# Fitting an antibody to a heavy-metal-associated domain

This site asks an antibody to handle several kinds of chemistry within a small area. Hydrocarbon side chains sit beside charged and polar ones on its helices, and the adjoining loops offer stretches of bare backbone. A binder has to cover the nonpolar surface without stripping water from polar groups and leaving them unpaired.

The target is the heavy-metal-associated domain-containing protein from Oecophyllibacter saccharovorans, and the binder is an antibody Fv.

Target sequence: MTQQPTLIFPVTGMVCDHCVASLTKALEQVPDVTQVHVTLKPEEAQVTFNPARTTPDALAKTVTAAIIDTGFGTPGPRN

Starting design: VH: EVQLVESGGGLVQPGGSLRLSCAASGFTFSSYLIHWVRQAPGKGLEWVGLIYSEVDVPIYDPKFQDRATISADNSKNTAYLQMNSLRAEDTAVYYCARNLHKRIDYWGQGTLVTVSS VL: DIQMTQSPSSLSASVGDRVTITCRASRDIVDELNWYQQKPGKAPKVLIYYADSLEEGVPSRFSGSGSGTDYTLTISSLQPEDFATYYCLQLFRSPKTFGQGTKVEIK

Structure prediction before any mutation:
Amino acid sequence: MTQQPTLIFPVTGMVCDHCVASLTKALEQVPDVTQVHVTLKPEEAQVTFNPARTTPDALAKTVTAAIIDTGFGTPGPRN
Amino acid sequence: EVQLVESGGGLVQPGGSLRLSCAASGFTFSSYLIHWVRQAPGKGLEWVGLIYSEVDVPIYDPKFQDRATISADNSKNTAYLQMNSLRAEDTAVYYCARNLHKRIDYWGQGTLVTVSS
Amino acid sequence: DIQMTQSPSSLSASVGDRVTITCRASRDIVDELNWYQQKPGKAPKVLIYYADSLEEGVPSRFSGSGSGTDYTLTISSLQPEDFATYYCLQLFRSPKTFGQGTKVEIK
Repeated sequence: MTQQPTLIFPVTGMVCDHCVASLTKALEQVPDVTQVHVTLKPEEAQVTFNPARTTPDALAKTVTAAIIDTGFGTPGPRN
Repeated sequence: EVQLVESGGGLVQPGGSLRLSCAASGFTFSSYLIHWVRQAPGKGLEWVGLIYSEVDVPIYDPKFQDRATISADNSKNTAYLQMNSLRAEDTAVYYCARNLHKRIDYWGQGTLVTVSS
Repeated sequence: DIQMTQSPSSLSASVGDRVTITCRASRDIVDELNWYQQKPGKAPKVLIYYADSLEEGVPSRFSGSGSGTDYTLTISSLQPEDFATYYCLQLFRSPKTFGQGTKVEIK
């Protein structure tokens, strides 16, 4: 299995398991995202993507907007 | 304790522009999404867009995107809706509202925009 | 865009009646549906969020149900203060969309 890069997005406003499922489903639908892992502790979204189809900067913008569209806050990706 | 106060409404001629303000208090403004919603007289509710001011990311209904700008000033705890090329059908009460945990929970009282010759 | 079709457009009912309002989404909105009450001259007030969660301070006669594309607001015993217009709102995807509203009139 090829190792794909991961971006980590701190998230605010997730207080329940419904929030985790909602954000997971929204991020799985972002183009070029291959794996999503959303947690409450730490409160964050980890997004794995195909580097052949997009760049970290382009994906970060799309994922940031998707997190906000789902109704949560984020400062954008960490590192 | 949470308050949202819209202002900047009034009478505008067709083709004109207007900037509405949404002054927020009683909560950490940059931590919440702020929505703009409008309601034409006697009609239903219509979503215009939102902003998350922590990263200055607006999202719009596409039908407004070419003539609306949503922005925020965190130093004033204020969101803005700029509308250009106004038409009679833009006559409405414009609300701003706070988004918490998948719901819009606090609304301002609204500001009336009337577009008429 | 996700279209929200609300029915009925209006209804009249007596105090004590059970009232049901439905909202149908043009695609699955994954329970990300809210219900709002609006009285004349007032801003909307949230009643139900996430399809079936009751907002704090809202009377227990209000309840929400449904999943996927079909959602229902129920008032188990209508009270005089419940005359208002009711809206559903989907928050799943932008543009966020309201149903066209249901006006509830008390006989």

All structures and binding outcomes here come from computation, and none has been measured. Numbering runs sequentially along each chain and follows no antibody scheme. Antibody residues are labelled heavy or light; all others belong to the target.

In the starting model, heavy L33, Y52, V57 and I59 gather around target I68. Light S94 and K96 engage its neighbour, target D69, while other light-chain residues reach along the target helix from H18 to Q29. Each design is made from the current lead, the best so far, and compared with it.

## Around target I68 and H18

The first design combines L to V at heavy position 33 with R to H at light position 93. The leucine rests against I68 and G71, and the arginine hydrogen-bonds to Q29. Predicted affinity is essentially unchanged, so the starting design remains the lead. Histidine preserves the bond to Q29, whereas valine only grazes I68, and heavy I59 loses its contact with that residue too. Somewhat looser packing seems tolerable here.

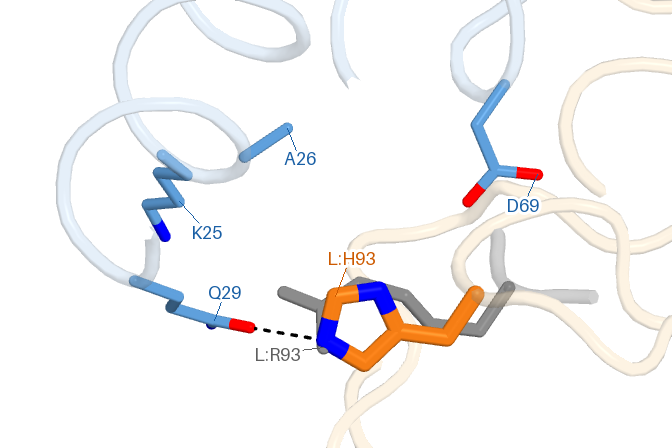
R to H at light position 93, with the old side chain in gray, the new one in orange, and target K25, A26, Q29 and D69 in blue. The close-ups each come from a single predicted structure, whose polar contacts are dashed; a bond that most other predictions lack is treated as absent in the text.

Next come L to Y at heavy position 33, H to I at heavy position 101, and F to Y at light position 92. The leucine covers I68 and G71, the histidine lies against G13 and V15, and the phenylalanine has no consistent partner. Together the mutations are predicted to weaken binding severely. The antibody can no longer be placed reliably on the target, so there are no contacts from which to assign blame.

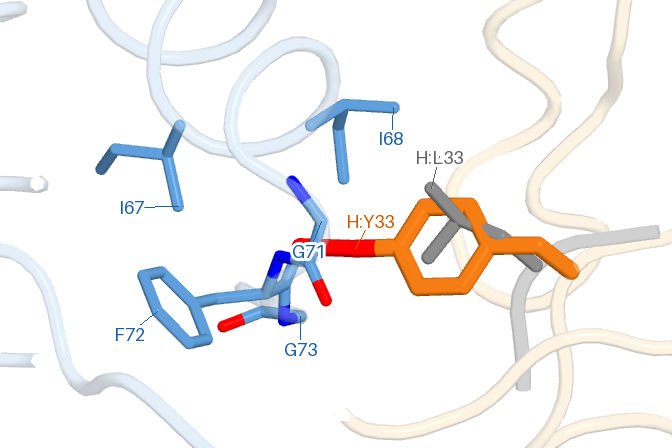
L to Y at heavy position 33, beside target I68, G71 and F72.

Y to E at heavy position 52 replaces a ring that lies across I68, G73 and T74. Predicted affinity decreases sharply, again with no trustworthy bound arrangement. A likely explanation is that glutamate removes a broad packing surface and brings a charge against the nonpolar I68.

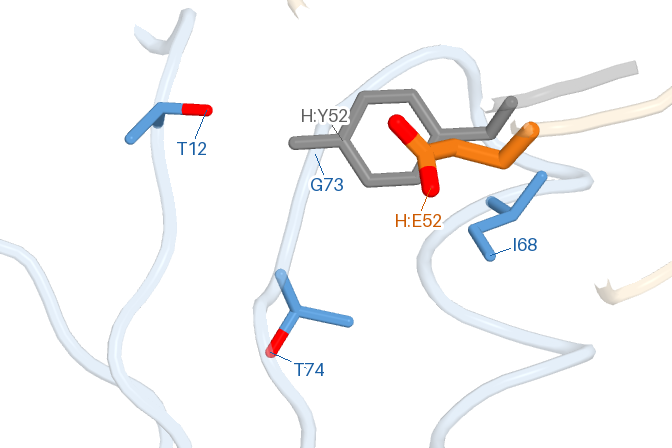
Y to E at heavy position 52, with target T12, I68, G73 and T74.

Another tyrosine, light Y50, both leans on and hydrogen-bonds to target H18. Changing Y to S at this position leaves predicted binding about level, and the mutation is not kept. Serine scarcely reaches H18; elsewhere, light V30 picks up target S22 and heavy I59 loses target I68. This ring appears to contribute less than its contacts suggest.

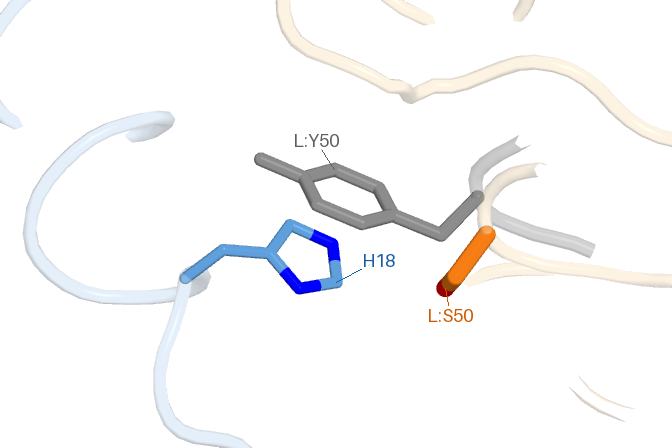
Y to S at light position 50, next to target H18.

V to L at heavy position 55 is paired with R to T at light position 93, replacing a valine that touches P75 and the arginine bonded to Q29. The pair is predicted to weaken binding. Leucine still meets P75, but threonine gives up Q29 and only brushes D69. Either the lost bond or the larger leucine could be responsible.

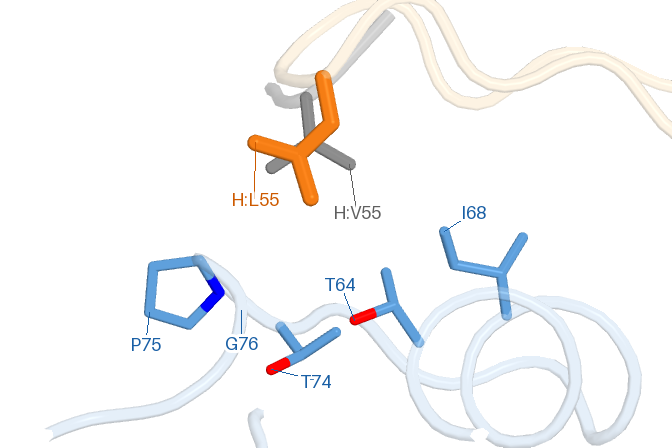
V to L at heavy position 55, near target T64, I68, T74 and P75.

Y to N at light position 50 exchanges the ring on H18 for a small amide. Predicted affinity holds steady, and the lead stays as it is. Asparagine, like serine, makes only glancing contact with H18, which supports the idea that a close grip by this position is optional.

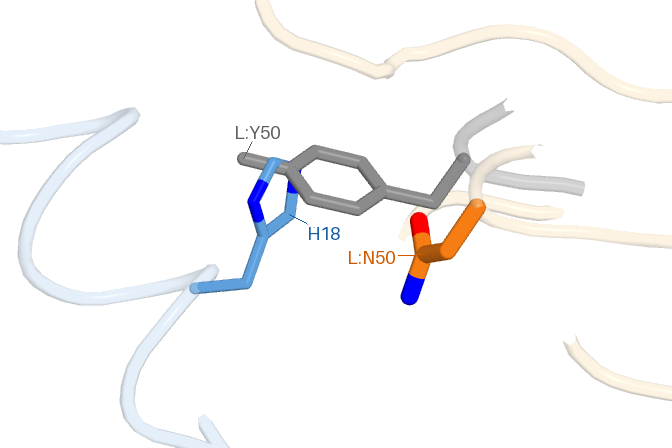
Y to N at light position 50, next to target H18.

L to Y at heavy position 33 now appears alone, at the spot facing I68 and G71. Predicted affinity decreases steeply, and no dependable complex emerges. This mutation would therefore suffice to explain the earlier triple mutant's decline, though that does not clear its companions. Since valine is tolerated, the simplest inference is that tyrosine is too large for the space.

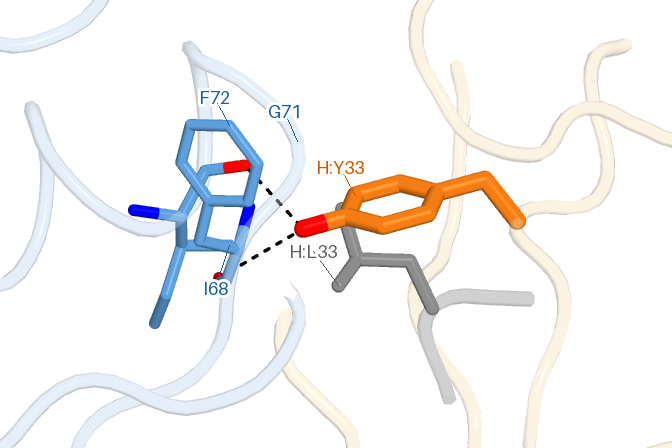
L to Y at heavy position 33, facing target I68, G71 and F72.

## Heavy CDR2 and the surface around target D69

I to L at heavy position 59 moves the branch point of a side chain that sits against I68 and D69. It is predicted to strengthen binding, and this design becomes the current lead. Leucine touches the same residues, so the contacts do not explain the gain; its shape may simply fit with less strain.

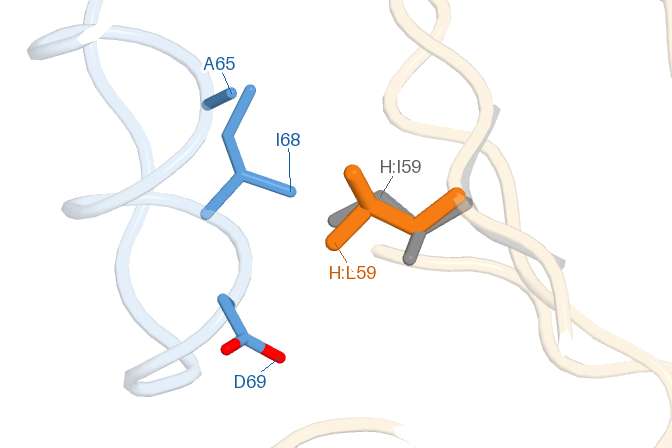
I to L at heavy position 59, alongside target A65, I68 and D69.

On that background, V to L at heavy position 55 lengthens the side chain over P75, this time as a single mutation. Predicted affinity decreases. The P75 contact survives and offers no clear cause, but the earlier paired result evidently cannot be pinned on losing the Q29 bond.

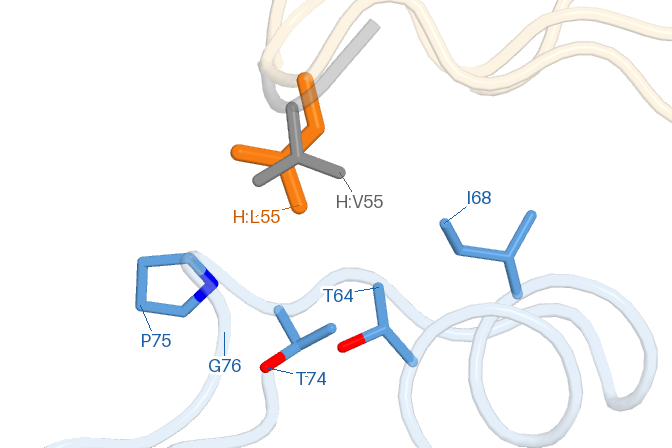
V to L at heavy position 55, with target T74, P75 and G76.

Three conservative mutations follow: V to I at heavy position 57, E to D at light position 32, and R to K at light position 93. The valine contacts I68, the glutamate hydrogen-bonds to S22, and the arginine lies on A26 while bonding to Q29. Predicted affinity increases, and all three are carried forward. Isoleucine stays on I68, lysine keeps the Q29 bond, aspartate only skims S22 and T70, and light F92 now settles against target A26. Fuller nonpolar packing is a plausible reason, though no single mutation can take the credit.

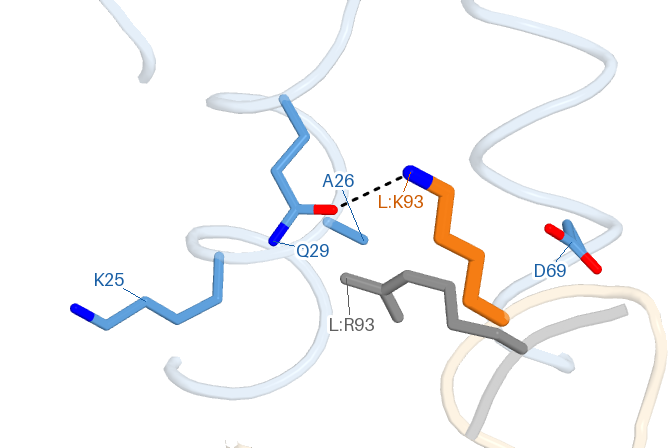
R to K at light position 93, near target K25, A26, Q29 and D69.

L to A at heavy position 59 trims a side chain that, in the current lead, rests on D69. This is predicted to weaken binding. Alanine makes no lasting contact, suggesting that the position needs enough length to reach the helix.

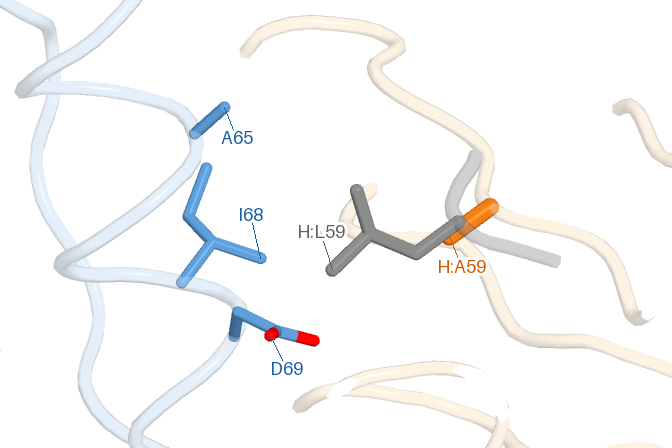
L to A at heavy position 59, opposite target A65, I68 and D69.

The next design joins D to T at light position 32 with S to M at light position 94. The aspartate lightly touches S22 and T70, while the serine hydrogen-bonds to D69 through both backbone and side chain. Predicted affinity hardly moves, and neither mutation is retained. Threonine grazes S22, methionine keeps the backbone bond and lies against D69, and heavy H101 gains a bond to the backbone of target G13. These new contacts may offset the loss of the serine hydroxyl.

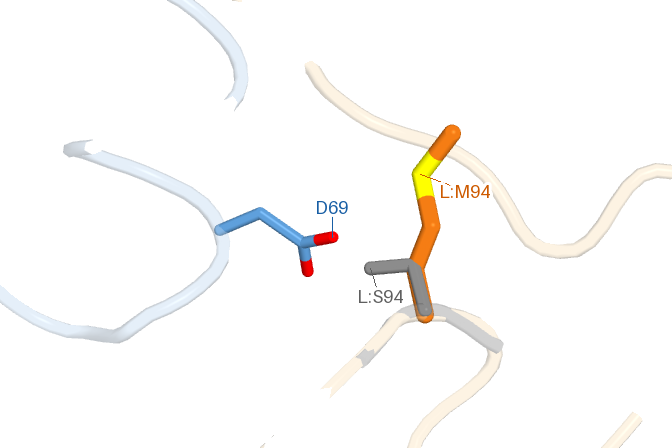
S to M at light position 94, beside target D69.

L to I at heavy positions 33 and 59 comes together with D to T at light position 32. Beforehand, the first leucine covers I68 and G71, the second meets D69, and the aspartate skims S22 and T70. Binding is predicted to stay much the same, so the lead stands. Both isoleucines keep their predecessors' partners, threonine brushes S22, and light F92 gains contact with that same target serine. The earlier preference for leucine at heavy position 59 may depend on context or be masked by the other mutations.

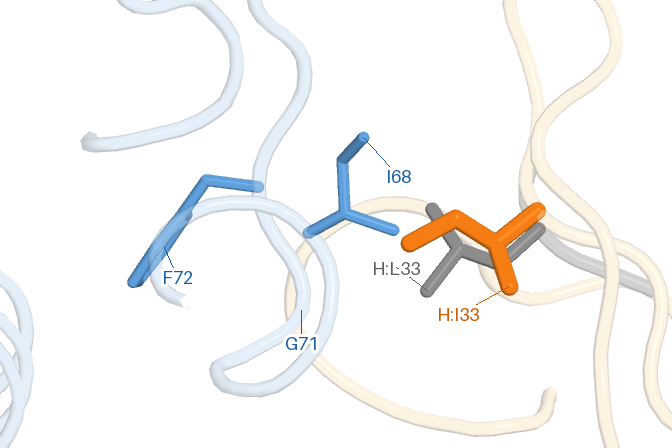
L to I at heavy position 33, with target I68, G71 and F72.

## Heavy CDR3 and the rim of the site

N to Q at heavy position 99 accompanies V to F at light position 30. The asparagine just reaches G71, and the valine sits on K25. The combination is predicted to strengthen binding and becomes the current lead. Glutamine makes faint contact with T70 and G71, and phenylalanine stays on K25. Heavy H101 gains a backbone partner in target G13, while heavy K102 leaves target F72 and light K93 loses its bond to target Q29. The ring may cover more of the hydrocarbon stem of K25, or glutamine may adjust the heavy loop; their effects are not separated.

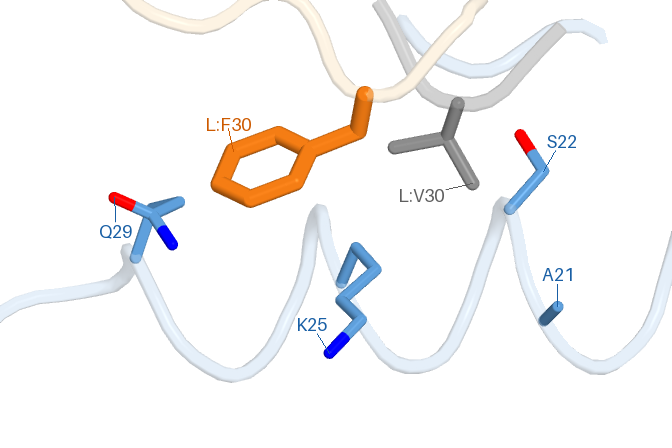
V to F at light position 30, near target A21, S22, K25 and Q29.

V to L at heavy position 55 returns in this new setting, where the valine still rests on P75. There is no appreciable change in predicted affinity, and valine is retained. Leucine keeps P75, heavy Y52 gains a hydrogen bond to the backbone of target T74, and heavy H101 loses its bond to target G13. The cost of leucine seems to depend on its surroundings.

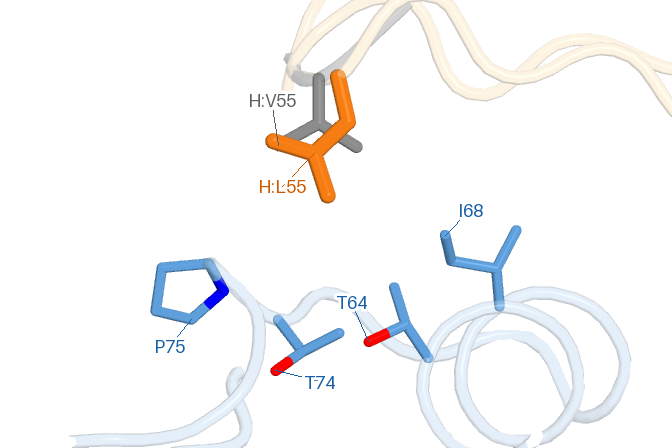
V to L at heavy position 55, beside target T64, I68, T74 and P75.

Another design combines L to I at heavy position 59, K to G at heavy position 102, and D to E at light position 32. The leucine contacts D69 and the aspartate grazes S22; the lysine lies against S22 and hydrogen-bonds to it and to the T70 backbone. Predicted affinity decreases greatly. Isoleucine retains D69 and glutamate bonds to S22, but glycine has no stable contact, and light Y50 loses its contact with target S22. Removing the lysine is the likeliest cause, since the other mutations restore starting residues, and glycine may also loosen the loop. That mutation is never tested alone, however.

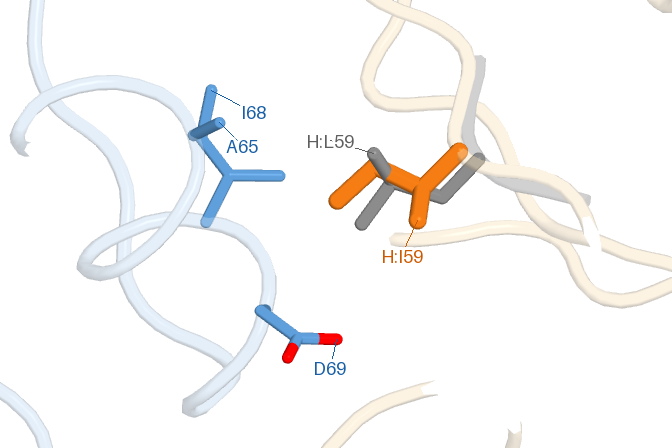
L to I at heavy position 59, with target A65, I68 and D69.

L to F at light position 33 enlarges a residue with no regular target contact. Predicted binding is about the same, and the mutation is left behind. Phenylalanine also stays off the target, and light Y50 loses its contact with target S22 at no evident cost.

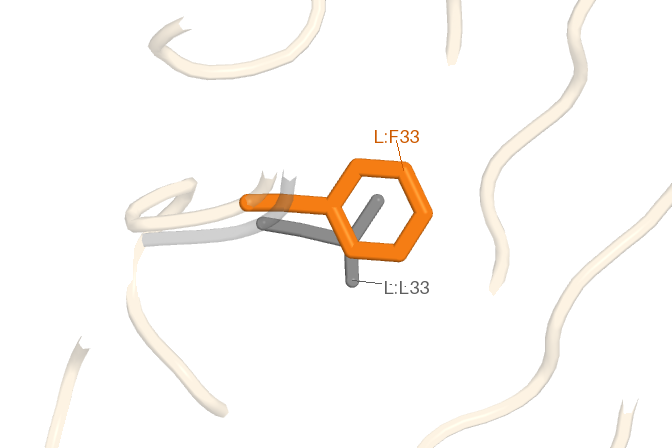
L to F at light position 33, with no target residue close enough to be drawn.

S to T at heavy position 30 adds a methyl group to another residue without a steady partner. Predicted affinity stays level, leaving the lead unchanged. Threonine likewise makes no persistent contact, and a new hydrogen bond between light R27 and target Q29 brings no apparent benefit.

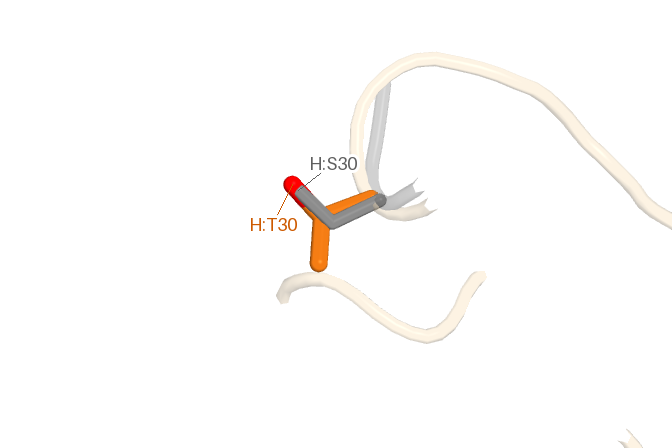
S to T at heavy position 30, with no target residue within drawing range.

## The interface as a whole

The best design is the lead that acquires heavy Q99 and light F30. It also carries heavy I57 and L59 and light D32 and K93. Its predicted affinity is far higher than that of the starting design, and its interface is modelled with confidence.

Final design: VH: EVQLVESGGGLVQPGGSLRLSCAASGFTFSSYLIHWVRQAPGKGLEWVGLIYSEVDIPLYDPKFQDRATISADNSKNTAYLQMNSLRAEDTAVYYCARQLHKRIDYWGQGTLVTVSS VL: DIQMTQSPSSLSASVGDRVTITCRASRDIFDDLNWYQQKPGKAPKVLIYYADSLEEGVPSRFSGSGSGTDYTLTISSLQPEDFATYYCLQLFKSPKTFGQGTKVEIK

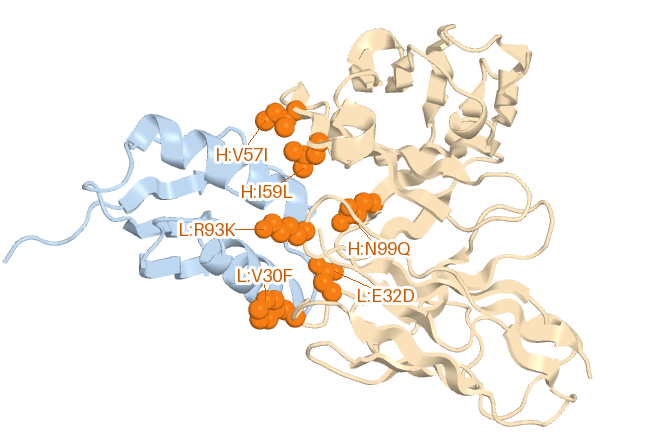
The whole final complex, with the target in pale blue, the antibody in pale orange, and side chains that differ from the start as orange spheres.

The predictions favor a closely fitted, largely nonpolar surface around target I68. On the heavy chain, that means tyrosine at position 52, a modest aliphatic residue at 33, valine at 55, and a side chain with leucine's reach at 59. Isoleucine at heavy position 57 and phenylalanine at light position 30, over target K25, belong to favored combinations, although neither is tested alone.

Beside that patch, the favored designs give the target's polar groups partners. Light K96, never mutated here, forms a salt bridge with target D69, and the backbone of light position 94 bonds to the same residue. Heavy K102 links target S22 to the backbone of target T70, and heavy H101 meets target G13 and V15. Light positions 32, 50 and 93 accept several polar side chains.

The predictions argue most strongly against a bulky ring at heavy position 33 and an acidic replacement for heavy Y52. They also disfavor cutting heavy position 59 back to alanine and, on less direct evidence, removing the side chain of heavy K102.